Changing a nanobody against ThiS

A lysine on a loop of ThiS, a thiamine biosynthesis protein from Methanosphaera, offers a binder both a positive charge and a long hydrocarbon stem. The starting nanobody meets this target at that loop and along the nearby strands. All structures here are modelled, so every effect on binding is a prediction, not a measurement.

Target sequence: MTIKLINKKDIKDIEISENTTIADILKKEEIPIETVVVKLNGDTVTEDEKVKNGDELEIIKVIYGG

Starting nanobody: EVQLVESGGGLVQPGGSLTLSCAASGFTDNDNILAWYRQAPGKKRELVAGISSGGNTVYADSVKGRFTISRDNAKNSVYLQMNSLRAEDTAVYYCAAYDDDESSPYGYYTYWGQGTLVTVSS

The two are predicted to dock like this:
Amino acid sequence: MTIKLINKKDIKDIEISENTTIADILKKEEIPIETVVVKLNGDTVTEDEKVKNGDELEIIKVIYGG
Amino acid sequence: EVQLVESGGGLVQPGGSLTLSCAASGFTDNDNILAWYRQAPGKKRELVAGISSGGNTVYADSVKGRFTISRDNAKNSVYLQMNSLRAEDTAVYYCAAYDDDESSPYGYYTYWGQGTLVTVSS
Repeated sequence: MTIKLINKKDIKDIEISENTTIADILKKEEIPIETVVVKLNGDTVTEDEKVKNGDELEIIKVIYGG
Repeated sequence: EVQLVESGGGLVQPGGSLTLSCAASGFTDNDNILAWYRQAPGKKRELVAGISSGGNTVYADSVKGRFTISRDNAKNSVYLQMNSLRAEDTAVYYCAAYDDDESSPYGYYTYWGQGTLVTVSS
């Protein structure tokens, strides 16, 4: 199954298996969980949320120091 | 100031075509993601199509083969060509921009237009 990943300046489809969590995706993308907030289909969620086919996952880096 | 202005919405028959345009202004550069979202009554807003500055595109499965996103970096505009429209495509369509601006104290912004209504009805 595929999801839409928005990360930094890129938007792409990624292929994932069933029962994949956002944490699994962050690990695959080598993104430390503590450095980001995630939105799933526009909702801020935690990284243990599972994704489904066609979901949009937005990875937003946490602002430090302004 | 960043502003996104959509145009091109209207009433169209099933099977018809429509082209949406979005003029983006106020960005310091064109190294951003531009996207079209839509929100039907009683539903959450969903990604329809997105395009990176390098031209990489994504589409919702429900619109693949029917819709085409494109951008013109010189005009800083994004377009959505919608063909073979269906009743389920009826929604308010929003232009969005995702800007990862390392010079900004916020580091990352999502900007939204006001929306343009597309109605697909017999």

Numbering is sequential along each chain, not by an antibody scheme, and the lysine is target Lys9. Each step changes the template, the best nanobody so far.

1. Lysine goes in place of Ile33, which lies against target Lys9, Asp10 and Ile11 from CDR1, and methionine in place of Tyr106, a CDR3 residue with no steady contact. Which binds more strongly, variant or template? Result: The template, by prediction. The variant cannot be placed reliably. A positive charge beside target Lys9 may be unwelcome, though neither change is tested alone.

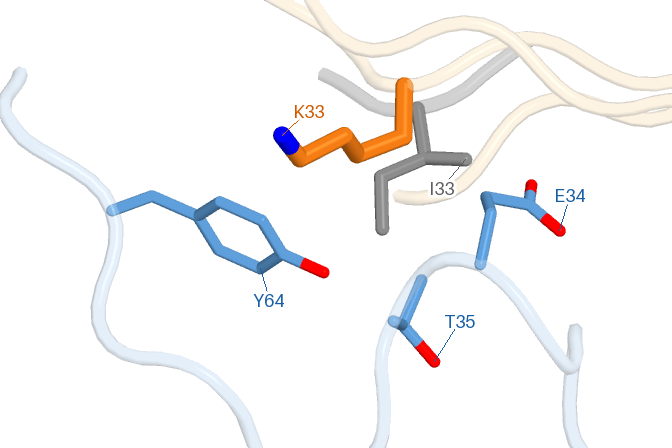
Lysine in place of Ile33, the old binder overlaid on the new pose, with the old side chain gray, the new one orange, and target Glu34, Thr35 and Tyr64 blue. The close-ups each come from a single predicted structure, whose polar contacts are dashed; only those that persist from model to model count as bonds in the text.

2. Glutamate goes in place of Asp31, CDR1's salt-bridge partner for target Lys9. In CDR3, isoleucine goes in place of Gly107, which grazes target Lys61 and Ile63, and asparagine in place of Thr110, which grazes target Glu58. Is this deleterious to binding? Result: Yes, it is predicted to be. No dependable pose emerges. Glutamate keeps the charge, so added bulk is a possible cause.

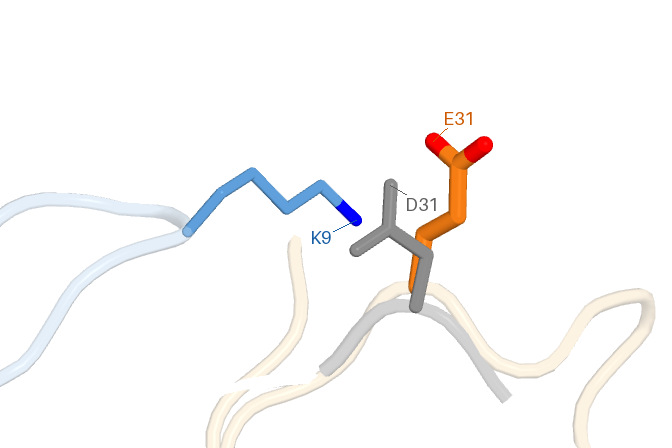
Glutamate in place of Asp31, with target Lys9.

3. Methionine goes in place of Ile33, beside the target's Lys9 loop, and lysine in place of Val58, which rests on target Lys4, Ile11, Lys12 and Asp13 from CDR2. Is the effect on affinity positive, negative or null? Result: Negative, as computed. The binding position becomes uncertain. Both sites may prefer compact, branched side chains, and the target lysines could repel the new charge.

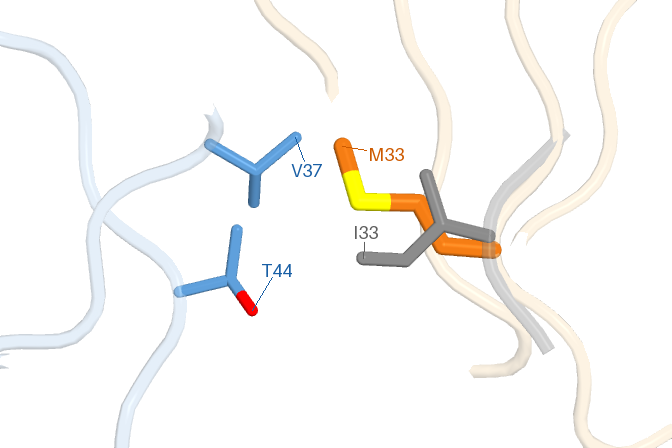
Methionine in place of Ile33, the old binder overlaid on the new pose, with target Val37 and Thr44.

4. In CDR2, tyrosine goes in place of Ser52, which skims target Lys9, Asp10 and Ile11, and serine in place of Tyr59, whose backbone hydrogen-bonds to target Lys4. Is the nanobody stickier? Result: No, it is modelled as less sticky. Its placement is unresolved. Serine could still make a backbone bond, so crowding at 52 is a plausible explanation.

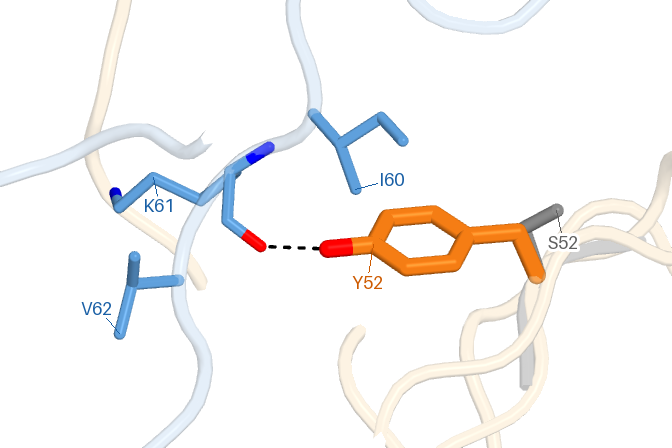
Tyrosine in place of Ser52, the old binder overlaid on the new pose, with target Ile60, Lys61 and Val62.

5. Lysine in place of Asp31 and glutamate in place of CDR3's Asp100 alter residues touching target Lys9. Phenylalanine goes in place of Tyr108, which leans on target Ile60. Is binding better, worse or the same? Result: Worse, in the prediction. No trustworthy pose is found. Reversing the charge at 31 may turn attraction to target Lys9 into repulsion.

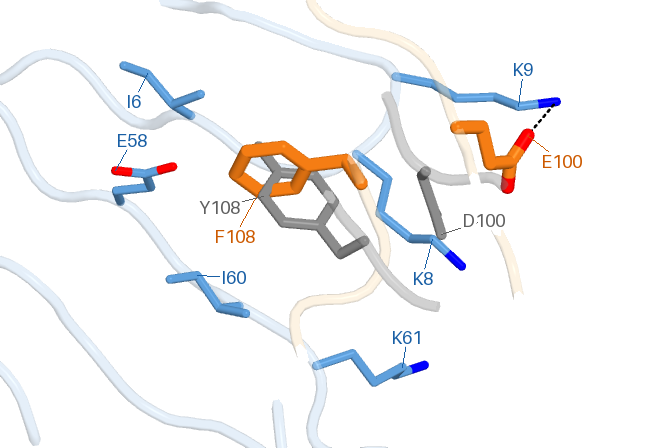
Phenylalanine in place of Tyr108 and glutamate in place of Asp100, with target Lys8, Lys9 and Ile60.

6. Arginine goes in place of Asp100, against target Lys9, and aspartate in place of Tyr108, against target Ile60. Does variant or template bind more strongly? Result: Neither; their predicted binding is about equal, and the template stays. Arg100 meets target Lys8 and forms a salt bridge with target Glu58, while nanobody Tyr98 gains a hydrogen bond to target Glu56. Asp108 hardly reaches target Ile60, so gains and losses may cancel.

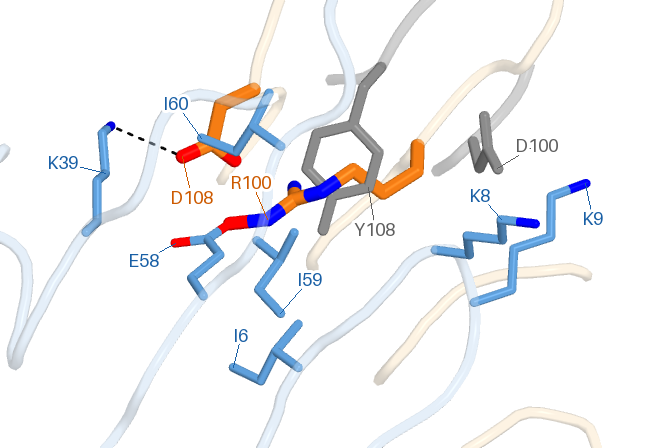
Arginine in place of Asp100 and aspartate in place of Tyr108, with target Lys8, Glu58 and Ile60.

7. Valine goes in place of Ile33, on the target's Lys9 loop, tyrosine in place of Pro105, which brushes target Ile63, and alanine in place of the unengaged Tyr106. Does this harm binding? Result: No, it is computed to be about neutral and is not kept. Val33 retains the old contacts and adds target Lys8, including a hydrogen bond between backbones. Tyr105 and Ala106 only skim the target's C-terminal stretch. Valine probably resembles isoleucine enough to serve.

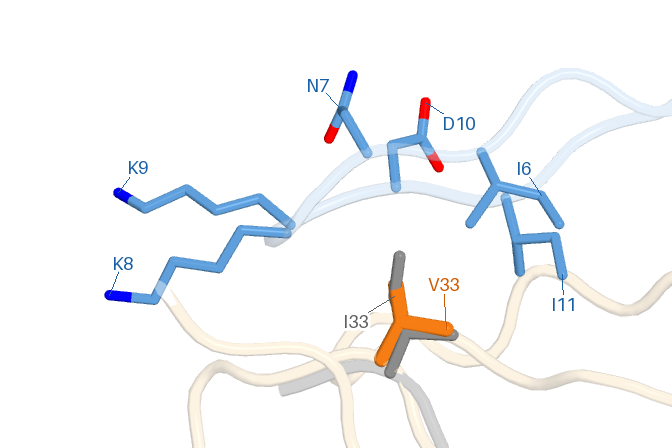
Valine in place of Ile33, with target Lys8, Lys9, Asp10 and Ile11.

8. Threonine goes in place of Asp31, paired with target Lys9, and alanine in place of Tyr108, on target Ile60. Is the effect on affinity positive, negative or null? Result: Roughly null, by prediction, so the template stands. Neither new residue holds a steady contact. The contacts do not explain this tolerance, which suggests that neither the salt bridge nor the ring is essential.

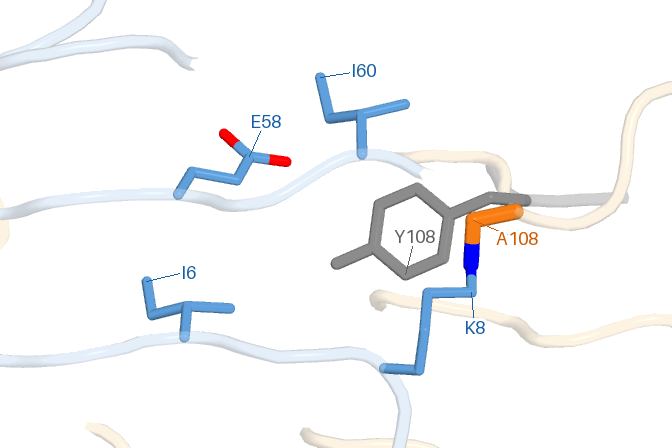
Alanine in place of Tyr108, with target Ile6, Lys8, Glu58 and Ile60.

9. In CDR3, histidine goes in place of Tyr98, which rests on target Ile6, and asparagine in place of Tyr108, on target Ile60. Does this make the nanobody stickier? Result: Yes, it is predicted to be stickier and becomes the template. Both residues keep those contacts and add hydrogen bonds, His98 to target Glu58 and Asn108 to the backbone of target Lys61. The backbone of nanobody Asp31 also bonds to target Lys9. Smaller polar side chains seem to suit this strand, though the credit cannot be divided.

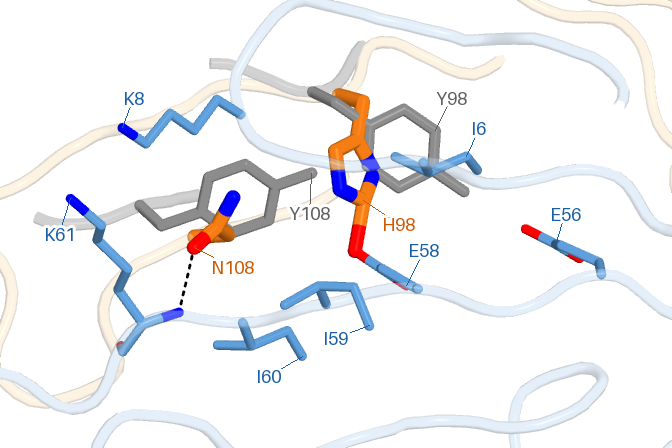
Asparagine in place of Tyr108 and histidine in place of Tyr98, with target Ile6, Glu58, Ile60 and Lys61.

10. Tyrosine goes in place of Asp100, now against target Lys8, proline in place of Ser104, which grazes target Ile63, and lysine in place of Tyr109, which has no steady partner. Is binding better, worse or the same? Result: Better, as modelled, and all three changes carry forward. Tyr100 lies against target Lys8, Lys9 and Lys61, although nanobody Asp31 loses its backbone bond. Pro104 and Lys109 make no lasting contact, so the likeliest source of the gain is the ring resting along the lysine stems.

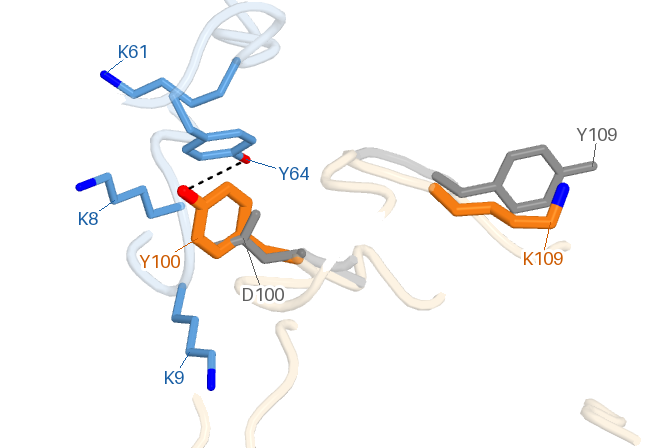
Tyrosine in place of Asp100 and lysine in place of Tyr109, with target Lys8, Lys9, Lys61 and Tyr64.

11. Serine goes in place of Asn56, a CDR2 residue hydrogen-bonded to the backbone of target Ile11, and valine in place of the unengaged Pro104. Which binds more strongly, variant or template? Result: The variant, by prediction, and it becomes the template. Ser56 merely brushes target Ile11 and Val104 target Tyr64, but nanobody Tyr106 now settles on target Val62. Removing proline's constraint may let CDR3 fit the target's tail more closely.

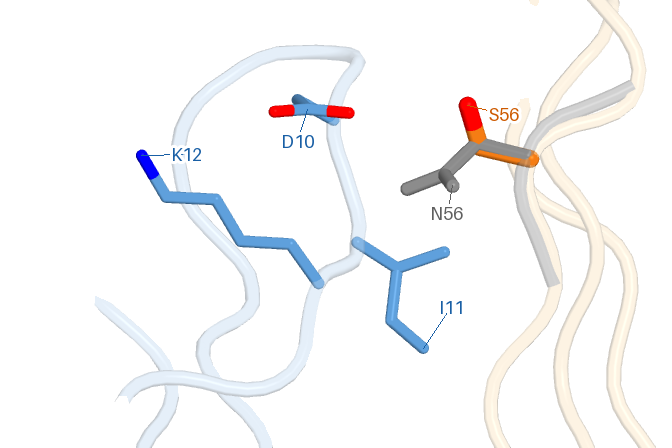
Serine in place of Asn56, with target Asp10, Ile11 and Lys12.

12. Threonine goes in place of Tyr100, which spans target Lys8, Lys9 and Lys61, and methionine in place of Ser103, which skims target Tyr64. Is this deleterious? Result: Yes, predicted binding weakens. Thr100 hydrogen-bonds to target Lys8 and Lys9 but misses target Lys61, and Met103 stays peripheral. Despite some gains elsewhere, nanobody Asn108 loses its hydrogen bond and framework Leu47 leaves target Glu56. The new bonds apparently cannot replace the ring's reach.

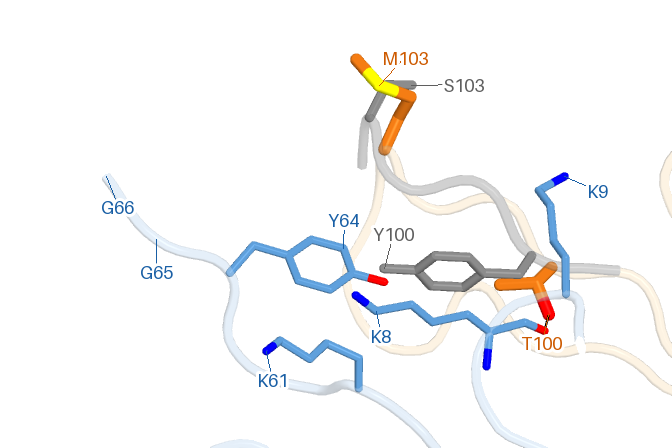
Threonine in place of Tyr100 and methionine in place of Ser103, with target Lys8, Lys9, Lys61 and Tyr64.

13. Asparagine goes in place of Ile51, which grazes target Ile11 from CDR2, and methionine in place of Pro105, now seated on target Ile63 and Tyr64. Is the effect on affinity positive, negative or null? Result: Negative, in the model. Asn51 remains marginal and Met105 only brushes proline's partners, although nanobody Ser52 and Ser56 gain hydrogen bonds to target Asp10. Looser contact with the tail may be responsible, or a polar residue at 51 may unsettle CDR2.

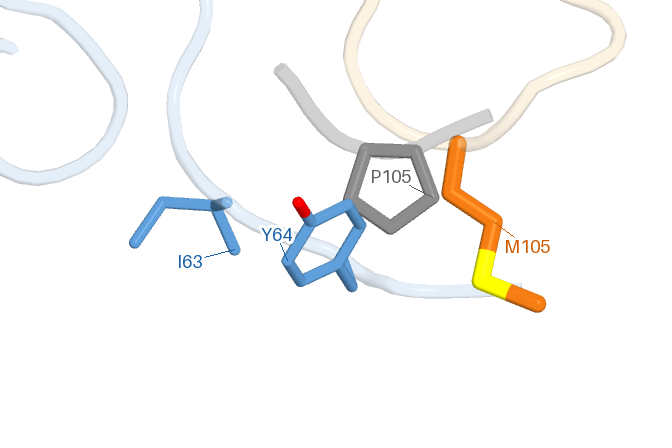
Methionine in place of Pro105, with target Ile63 and Tyr64.

14. Asparagine goes in place of Asp31, salt-bridged to target Lys9, and alanine in place of Gly107, just touching target Lys61. Is the nanobody stickier? Result: No, it is expected to be less sticky. Asn31 keeps the contact without the salt bridge. Ala107 meets target Lys61 and Ile63, bonding to the former backbone to backbone. The lost charge may matter, but step 8 tolerates its removal, so strain from replacing glycine is also possible.

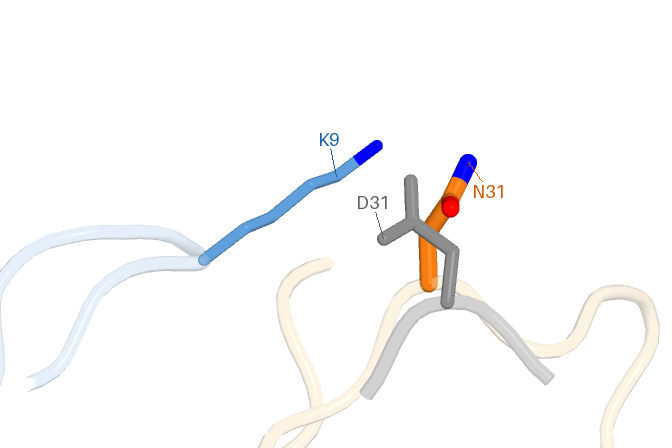
Asparagine in place of Asp31, with target Lys9.

15. Glutamine goes in place of Tyr100, among the target's lysines, proline in place of Ser103, near target Tyr64, and phenylalanine in place of Tyr106, on target Val62. Is binding better, worse or the same? Result: Far worse, as computed. Gln100 hydrogen-bonds to the backbones of target Lys9 and Ile59, Pro103 meets target Ile63, and Phe106 disengages. Nanobody Asp101 gains a salt bridge to target Lys9, but Asn108 loses its bond, Pro105 leaves target Tyr64, and Leu47 leaves target Glu56. CDR3 seems to rearrange at a cost the new contacts cannot repay.

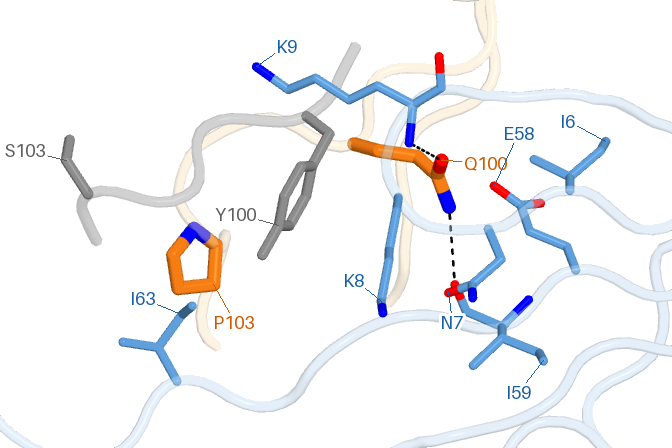
Glutamine in place of Tyr100 and proline in place of Ser103, with target Lys8, Lys9, Ile59 and Ile63.

16. Arginine goes in place of Ser56, which brushes target Ile11, aspartate in place of Tyr100, against target Lys8, Lys9 and Lys61, and phenylalanine in place of Tyr106, on target Val62. Does variant or template bind more strongly? Result: The template, by a wide predicted margin. The variant has no reliable pose. Losing the ring at 100 fits steps 12 and 15, though the other changes may contribute.

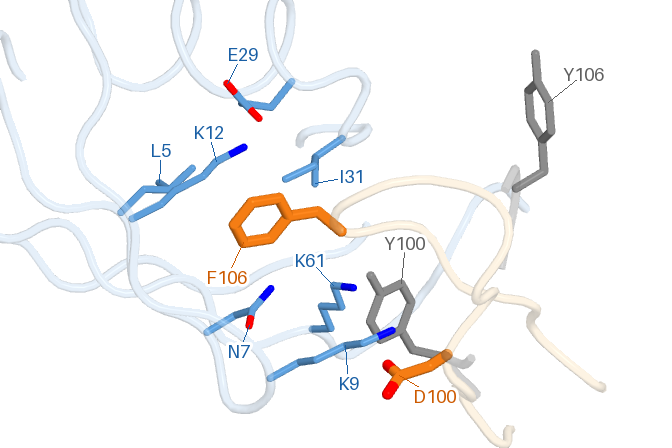
Phenylalanine in place of Tyr106 and aspartate in place of Tyr100, the old binder overlaid on the new pose, with target Asn7, Lys9 and Lys61.

17. Lysine goes in place of Val58, which sits on target Lys4, Ile11, Lys12 and Asp13, and serine in place of Thr110, which grazes target Glu58. Does this harm binding? Result: Yes, severely, according to the prediction. No convincing pose emerges. As in step 3, a long cation may fit poorly beside the target's isoleucine and lysines, although neither step isolates it.

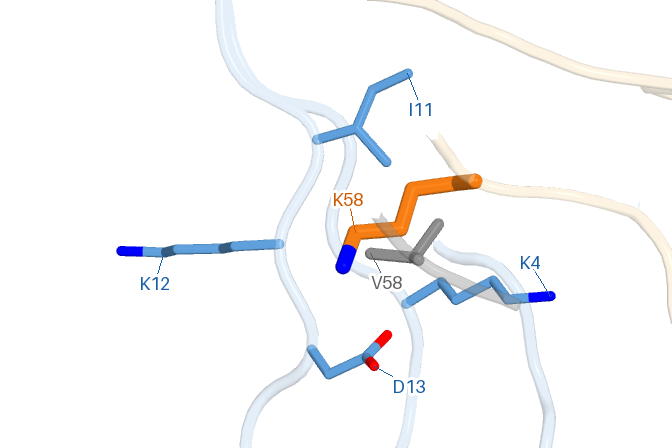
Lysine in place of Val58, with target Lys4, Ile11, Lys12 and Asp13.

The best design is the template from step 11, predicted to bind far better than the start. Its changed residues are Ser56, His98, Tyr100, Val104, Asn108 and Lys109.

Final nanobody: EVQLVESGGGLVQPGGSLTLSCAASGFTDNDNILAWYRQAPGKKRELVAGISSGGSTVYADSVKGRFTISRDNAKNSVYLQMNSLRAEDTAVYYCAAHDYDESVPYGNKTYWGQGTLVTVSS

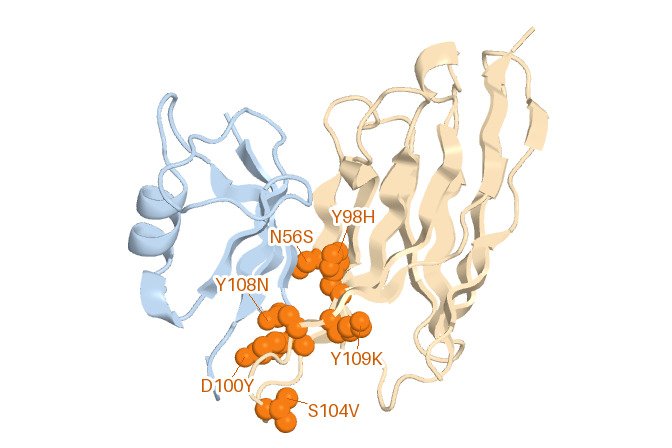
The whole final complex, with the target pale blue, the nanobody pale orange, and side chains that differ from the start as orange spheres.

What does ThiS want from a binder? In CDR3, the predictions favor an aromatic ring at 100 against target Lys8, Lys9 and Lys61, and modest polar side chains at 98 and 108 that cover target Ile6 and Ile60 while hydrogen-bonding to target Glu58 and the Lys61 backbone. Nanobody Pro105 and Tyr106 hold the target's tail from Val62 to Tyr64.

Elsewhere, they favor branched hydrophobic residues at 33 and 58, flanking target Ile11. Nanobody Asp31 complements target Lys9, though its salt bridge is not always needed. Framework Tyr37, Lys44 and Asp61 pair with target Glu56, Asp43 and Asn53 respectively, but remain untested.

The predictions disfavor variants with lysine at 31, 33 or 58, added bulk at 52 or 107, or a smaller polar residue in place of Tyr100, even when new hydrogen bonds appear. Because every step combines changes, each preference is an inference.